User: An aspartate sits beside a patch of leucines on a helix of my target, a Carrier domain-containing protein. How does my 93-residue minibinder meet that site?

Target: MTDNRTVVTVPAELRTALAALASEACDGELSAAELLAAGGTPFVLLGVGSLAQLRLLDAVESTYGVFFDLTGPIGFPDGLDALAENLVAEHGVTPTADAG

Starting binder: SEMMKKAAATVRSSKIVRVTIKKKGEEPKIYIGTEPQAFPSPSRGNVYLIFQIPAEGFELIIEIRPDGTIAIKGADGKFTASKEYSVEVEKLD

Predicted starting complex, target first:
């Protein structure tokens, strides 16, 4: 089976790692599983507030060596899937370490 | 900076604060903040201060950078940065 799509694919490992970081950033008020299930929902609508989003931003920058310009037009992505796609598309985080 | 460390320490020890924001050539803005929070960012070396402003119904976020730049997100929901800002946080409780 050949997959010929040209879209940027977010690795499952990245998505899972981000869900864990997001859960830790909100002190476990949402589990990693709940965050994965709601990956298309903006953080603010899940009750993930400004402190948790700043903790998540710091954890992501430390983990992946990236920088988010909070004064820029985009700022910090609002939602797990938005964050994952942004890391791949805009910050060059590797889509897959070993896709095989 | 010493201002960054003092502001964060005051926020961490307080439940209610007076936040004074000054910018050169402008009248000071004074807020009574509740639920103060401080988050020192290891990745950036800055500190974020977060306050609820119940009298005016918004969340105030102040980023203090090591180079002295302060960025403020106020009632308009937009971060604005300047080296001409100064911020003072006073414990009220």
């Amino acid at each position: 089976m050949t997959d010929n799509r040209t879209v940027v694919t977010v690795p499952a490992e990245l998505r899972t790692a981000l869900a864990a970081l997001a859960s830790e950033a909100c002190d476990g008020e949402l589990s990693a599983a709940e965050l994965l299930a709601a990956g298309g929902t903006p953080f603010v609508l899940l009750g993930v507030g400004s402190l948790a989003q700043l903790r998540l931003l710091d954890a992501v920058e430390s983990t992946y060596g990236v920088f988010f310009d909070l004064t820029g037009p985009i700022g910090f992505p609002d939602g797990l899937d938005a964050l994952a796609e942004n890391l791949v598309a805009e910050h060059g985080v590797t889509p897959t370490a070993d896709a095989g | 900076s010493e201002m960054m460390k003092k502001a964060a320490a005051t926020v961490r020890s307080s439940k209610i604060v007076r936040v004074t924001i000054k910018k050169k050539g402008e009248e000071p803005k004074i807020y009574i903040g509740t639920e103060p929070q401080a988050f020192p960012s290891p990745s950036r070396g800055n500190v974020y201060l977060i306050f609820q402003i119940p009298a005016e119904g918004f969340e105030l976020i102040i980023e203090i950078r090591p180079d002295g730049t302060i960025a403020i997100k106020g009632a308009d929901g937009k971060f604005t940065a300047s080296k001409e800002y100064s911020v003072e946080v006073e414990k009220l409780d």

Expert: The structures and binding effects here all come from computation rather than measurement. That aspartate, the target's Asp58, takes hydrogen bonds from the binder's Ser41 and Ser43. Binder residues Gln37 and Phe39 on strand 3, with Tyr48 and Ile50 on strand 4, cover the target's Leu51 and Leu54. Around them, the binder's Arg44 forms a salt bridge with target Glu61, its Glu59 hydrogen-bonds to target Ser50, and its Phe79 rests on target Leu70 and Thr71.

Each step makes one replacement in the reference, meaning the best design so far, beginning with your starting binder.

User: Is S43K an upgrade?

Expert: No, it is predicted to be more of a sidegrade, so the reference stays. Ser43, in a binder loop, hydrogen-bonds to the target's Asp58 and Glu61. Lysine gives up those bonds and lies against Glu61. A positive charge near two acids may compensate, although no salt bridge appears.

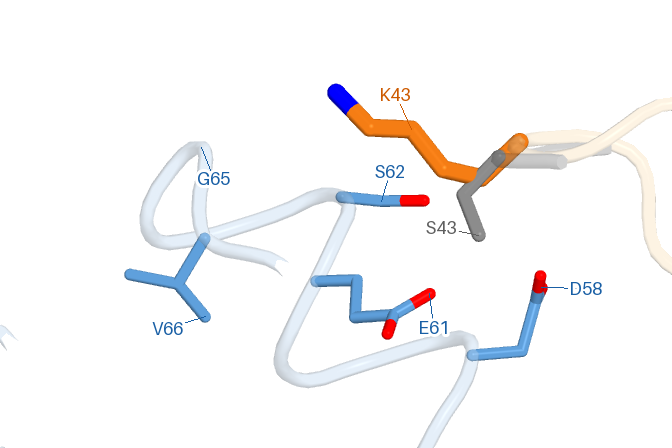
S43K, with the old side chain in gray, the new one in orange, and target residues including Asp58 and Glu61 in blue. Each close-up shows one of several predicted models, with close polar atoms joined by dashes; the discussion ignores those that don't recur across predictions.

User: I'm tempted to drop S43L from the panel. Would that mean missing a better binder?

Expert: No, it is expected to bind about the same, and Ser43 remains. Leucine also trades the hydrogen bonds for contact with the target's Glu61. Since an uncharged residue does as well as lysine, the simpler inference is that this loop position is tolerant.

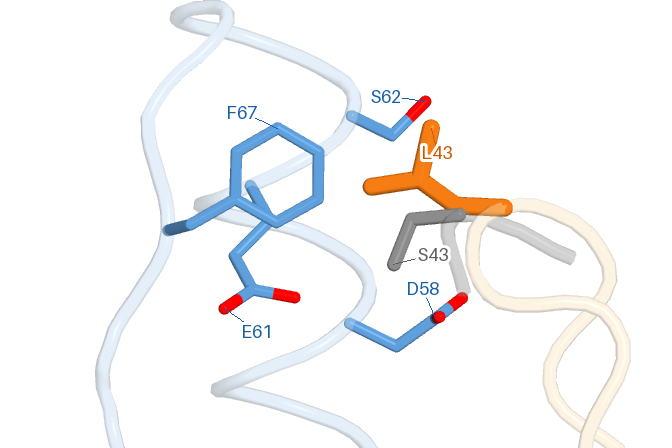
S43L beside the target's Asp58, Glu61, Ser62 and Phe67.

User: If F39R were made, would you call the result a stronger or weaker binder?

Expert: Much weaker, by prediction. On binder strand 3, Phe39 spreads across the target's Leu51, Leu54, Arg55 and Asp58. With arginine, the binder has no reliable placement, so new contacts cannot be read. A positive charge probably sits badly against two leucines and another arginine.

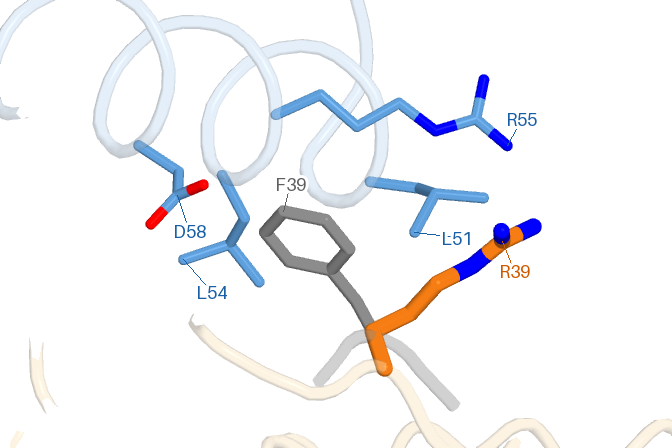
F39R with the target's Leu51, Leu54, Arg55 and Asp58.

User: Could Y48H cost the binder some of its grip on the target?

Expert: Yes, the modelled grip loosens sharply. Tyr48, on binder strand 4, leans on the target's Leu54. Histidine keeps that contact and adds target Leu70, so the contacts alone don't explain the loss. Its smaller, polar ring may be a poor partner for leucines.

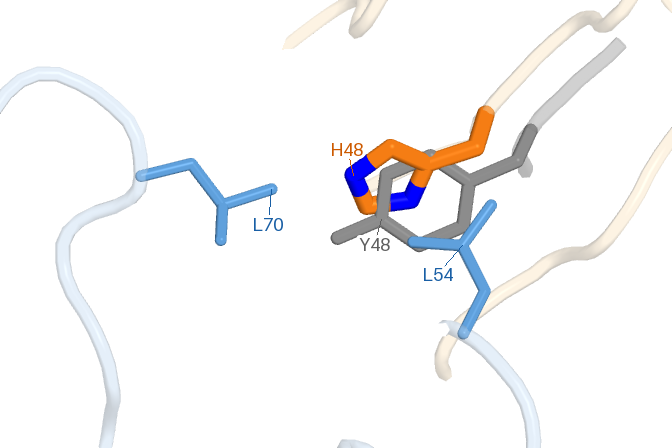
Y48H with the target's Leu54 and Leu70.

User: Is S41N an upgrade?

Expert: No, a large predicted downgrade. Ser41, on binder strand 3, offers its hydroxyl to the target's Asp58. Asparagine can donate hydrogen bonds too, yet this variant yields no trustworthy bound arrangement. Its longer amide may not fit the spacing that suits serine.

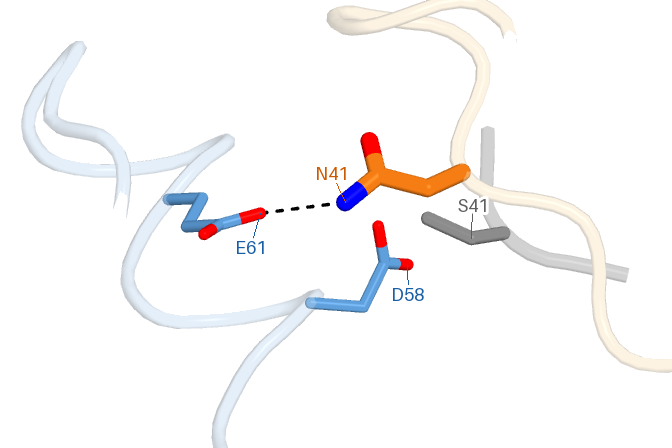
S41N near the target's Asp58 and Glu61.

User: Would dropping S41R from the panel mean missing a better binder?

Expert: No, drop it; computed binding declines. In place of serine's bond to target Asp58, arginine touches the target's Leu57, forms a salt bridge with Glu61 and bonds to the backbone of Phe68. The binder shifts, and its Arg65 gains a hydrogen bond to target Thr71. However, its Ser43 loses its bonds to Asp58, and its Arg44 loses the bridge to Glu61. The new contacts seem to displace a better network.

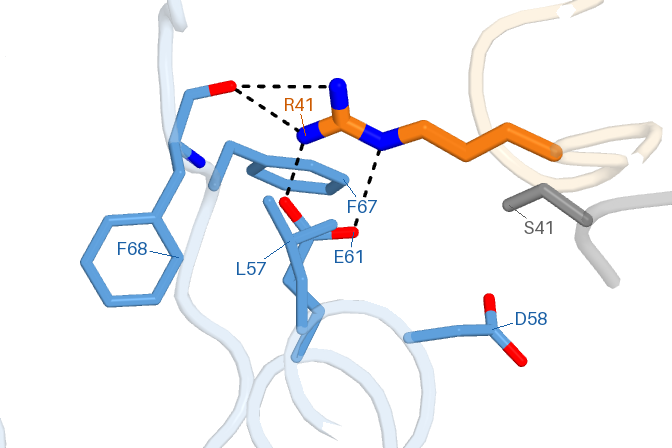
S41R among the target's Leu57, Asp58, Glu61 and Phe68.

User: Would Y48I make a stronger or weaker binder?

Expert: Far weaker, the prediction says. The binder's tyrosine lies against target Leu54, whereas isoleucine leaves the whole complex uncertain. Being hydrophobic is apparently not enough here: a short, branched side chain may fail to fill the space of a flat ring.

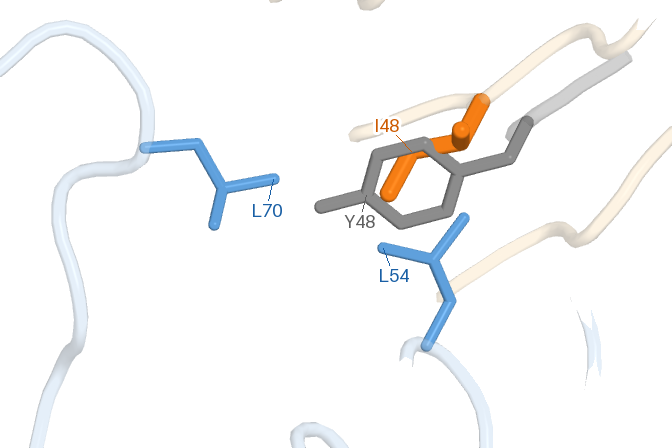
Y48I beside the target's Leu54 and Leu70.

User: Could I50Y cost the binder some grip?

Expert: Yes, the expected grip loosens greatly. Ile50, on binder strand 4, nestles against the target's Ser50, Leu51 and Leu54. With tyrosine, no dependable binding position emerges. The likely trouble is a long ring with a polar tip crowding a spot that suits a compact hydrocarbon.

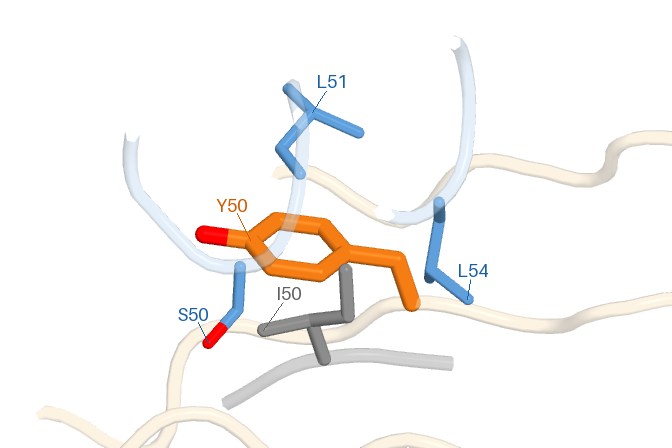
I50Y with the target's Ser50, Leu51 and Leu54.

User: Does R65L count as an upgrade?

Expert: No, it is modelled as a sidegrade and is not carried forward. Arg65, on binder strand 5, only grazes the target's Thr71, and leucine makes no lasting contact. That fringe interaction probably contributes little.

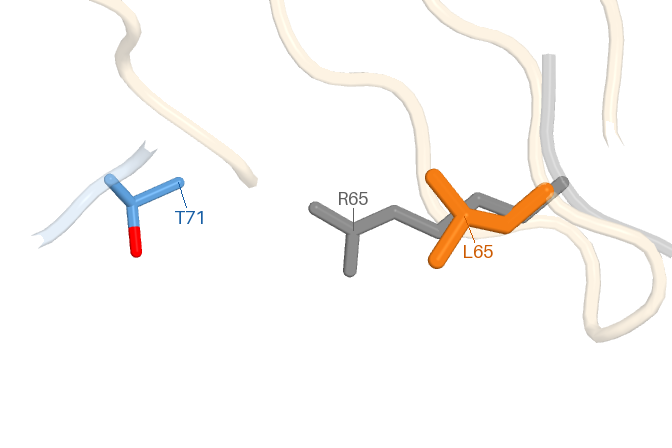
R65L near the target's Thr71.

User: If I leave out Y48E, do I miss a better binder?

Expert: No, leave it out; predicted binding falls. Glutamate still touches the target's Leu54, as tyrosine does, but the binder's Gln37 comes away from target Leu51. Swapping a ring for a charge beside a leucine is plausibly costly, though the contacts don't say why it hurts less than histidine or isoleucine.

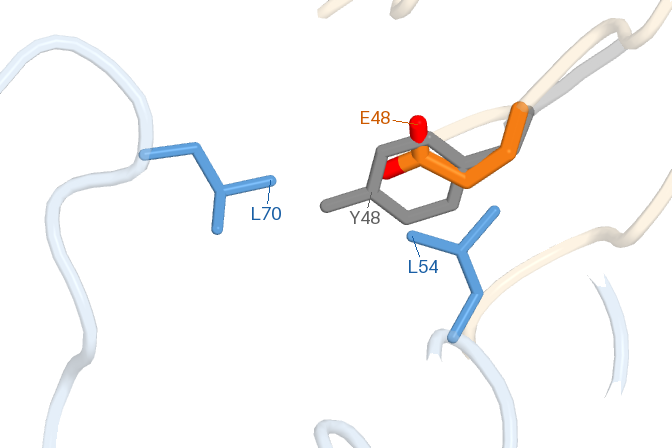
Y48E with the target's Leu54 and Leu70.

User: With S41G, would you call the binder stronger or weaker?

Expert: Weaker, as computed. Glycine has no hydroxyl, so the hydrogen bond to the target's Asp58 fades to a faint touch. The binder's Pro42 settles against Asp58, but its Gln37 leaves target Leu51 and its Arg44 loses the bond to the backbone of target Phe68. Serine may both hold the aspartate and steady the neighbouring loop.

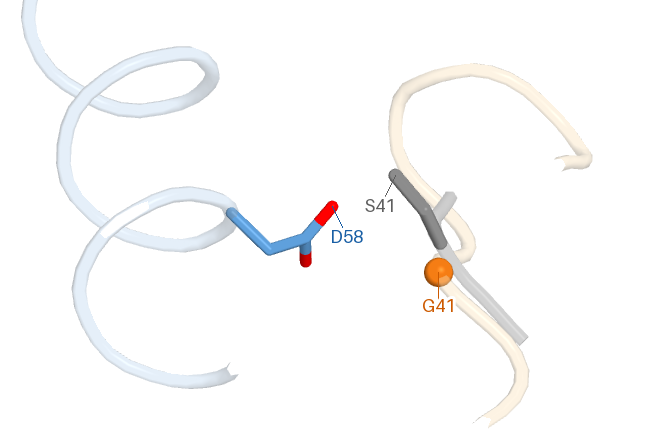
S41G beside the target's Asp58.

User: Could F39D loosen the binder's grip?

Expert: Yes, the predicted grip slackens badly, leaving the starting binder as the reference. Aspartate keeps contact with the target's Leu51 and forms a salt bridge with Arg55, but lacks the ring's contacts with Leu54 and Asp58. The binder's Gln37 also loses Leu51, while its Arg44 gains packing against target Glu61. A salt bridge apparently cannot repay the lost hydrophobic cover, and Asp58 may repel the new acid.

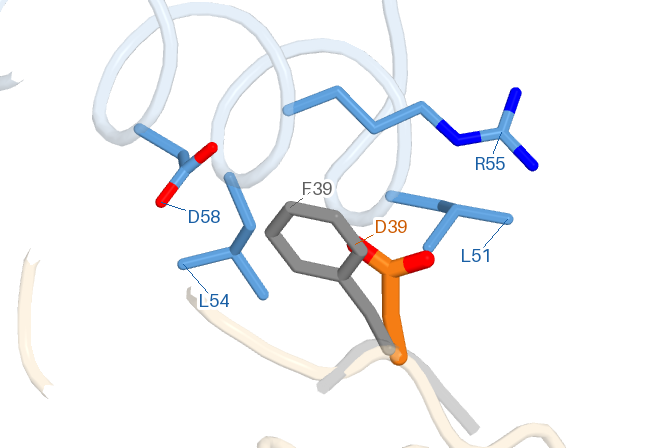
F39D among the target's Leu51, Leu54, Arg55 and Asp58.

User: Is Y48F an upgrade?

Expert: Yes, a predicted upgrade, and this design becomes the reference. Phenylalanine keeps tyrosine's contact with the target's Leu54 and also meets Leu70. Histidine reaches both and fares badly, so the benefit probably depends on what does the touching. Removing the hydroxyl leaves a full-sized, nonpolar ring that can lie against the leucines without taking a polar group out of water.

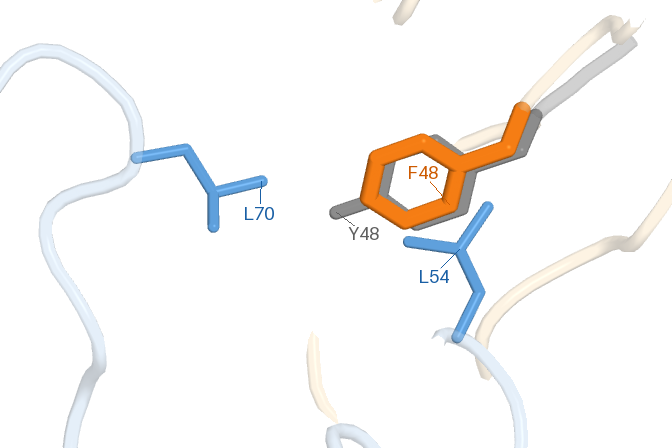
Y48F with the target's Leu54 and Leu70.

User: I'm tempted to drop N46S. Would I miss a better binder?

Expert: Yes, keep it; it is computed to bind better, and it joins Y48F in the reference. Neither asparagine nor serine at this position on binder strand 4 has a persistent target contact, so contacts don't explain the gain. The smaller residue might help shape the adjoining binder loop, but that is a guess.

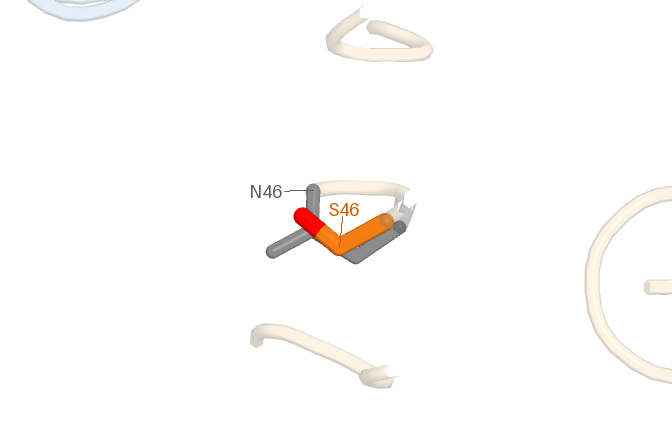
N46S, with no target residue close enough to be drawn.

User: If I61V were made, would the binder be stronger or weaker?

Expert: Neither; modelled binding is comparable, and the reference holds. The binder's Ile61, on strand 5, brushes the target's Ser50 and Leu54. Valine, one carbon smaller, brushes only Leu54. So light a contact seems to tolerate trimming.

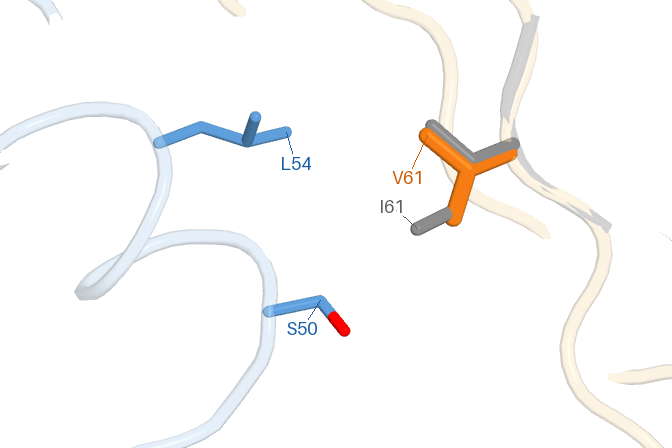
I61V near the target's Ser50 and Leu54.

User: Could P42K cost some grip on the target?

Expert: No, the expected grip stays as before, and the reference keeps proline. In the binder's loop, Pro42 skims the target's Asp58, while lysine hydrogen-bonds to it through the backbone. Lysine has the backbone NH that proline lacks, but greater loop flexibility may cancel the benefit.

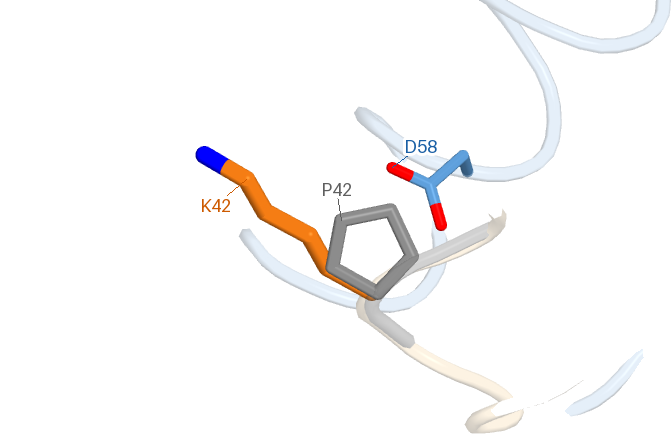
P42K beside the target's Asp58.

User: Would F39L be an upgrade?

Expert: No, this step is a predicted sidegrade, so Phe39 stays. Leucine preserves the packing against the target's Leu51, Leu54 and Arg55, losing only Asp58. Set beside the arginine and aspartate results, this suggests that the position needs hydrophobic bulk and can do without a ring.

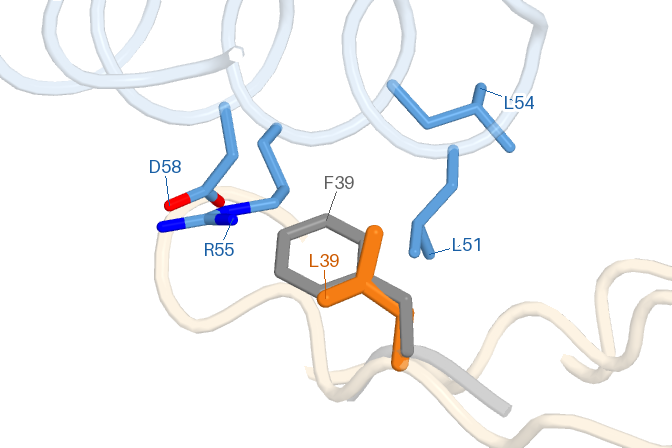
F39L with the target's Leu51, Leu54, Arg55 and Asp58.

User: Would skipping K22R mean missing a better binder?

Expert: No, it binds about the same in the prediction and is not adopted. On binder strand 1, neither lysine nor arginine holds a contact with the target. The replacement also keeps the positive charge, so the interface presumably feels little change.

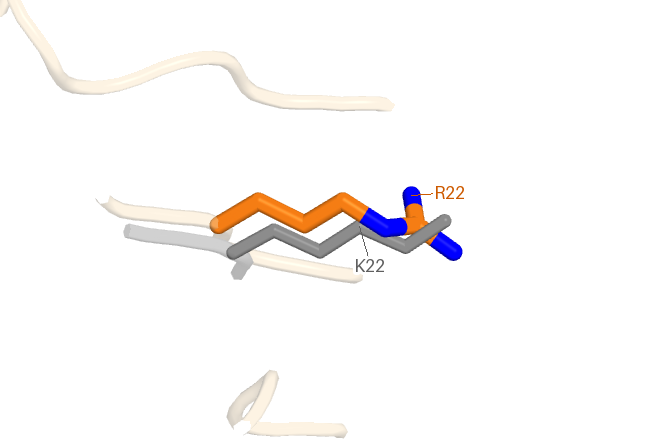
K22R, with no target residue near enough to show.

User: Would you call the binder stronger or weaker with R44H?

Expert: Weaker, as modelled, so arginine stays. In the reference, this binder loop residue lies against the target's Leu57, Glu61, Phe67 and Leu70, forms a salt bridge with Glu61 and bonds to the backbone of Phe68. Histidine retains Leu57 and Phe67 and hydrogen-bonds to Glu61, but loses the bridge, the backbone bond and Leu70. The binder's Ser43 also loses a hydrogen bond to target Asp58. Histidine probably lacks the reach and charge to do all of arginine's jobs.

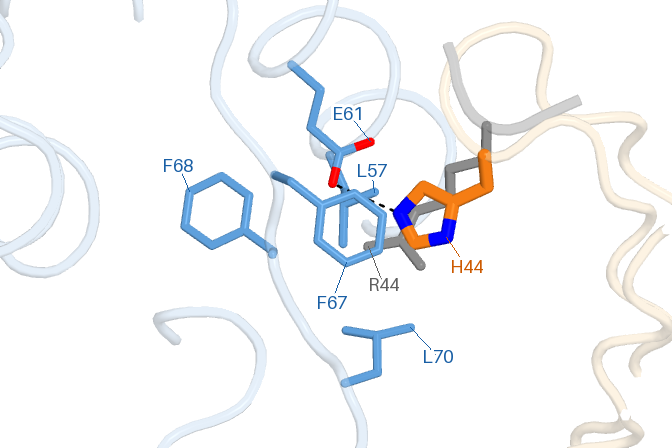
R44H among the target's Leu57, Glu61, Phe67, Phe68 and Leu70.

User: Which design comes out best overall?

Expert: The one carrying Y48F and N46S. It is predicted to bind far better than the starting binder, with a confidently modelled interface.

Its sequence: SEMMKKAAATVRSSKIVRVTIKKKGEEPKIYIGTEPQAFPSPSRGSVFLIFQIPAEGFELIIEIRPDGTIAIKGADGKFTASKEYSVEVEKLD

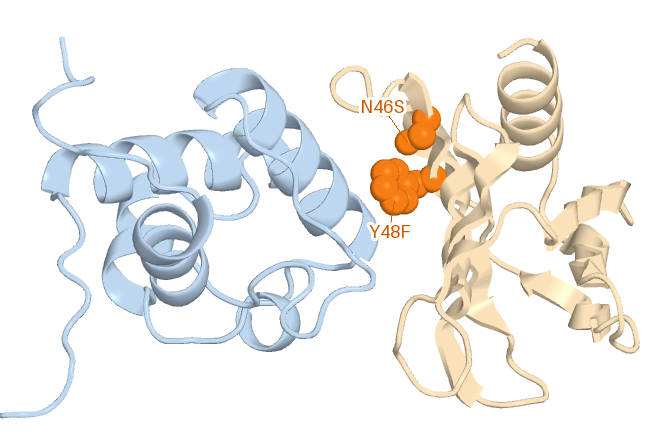
The whole final complex, with the target in pale blue, the binder in pale orange, and the binder's changed side chains, Ser46 and Phe48, as orange spheres.

User: What does this target want from a binder?

Expert: The predictions favor nonpolar cover for the target's Leu51, Leu54 and Leu70. On the binder, that means phenylalanine or leucine at 39, phenylalanine at 48 and the compact Ile50. Beside that patch they favor a precise polar network, with the binder's small Ser41 bonding to target Asp58 and its long, positive Arg44 reaching target Glu61 and the Phe68 backbone. Serine is preferred to asparagine at binder position 46, for reasons the contacts leave open. The binder's Glu59 and Phe79 keep their contacts, though no step tests them, while positions 22, 42, 43, 61 and 65 tolerate the replacements tried.

On the binder, the predictions argue against charge at 39, polar or branched side chains at 48, tyrosine's bulk at 50, histidine at 44, and either enlarging or removing the side chain at 41, even when a replacement offers a new salt bridge.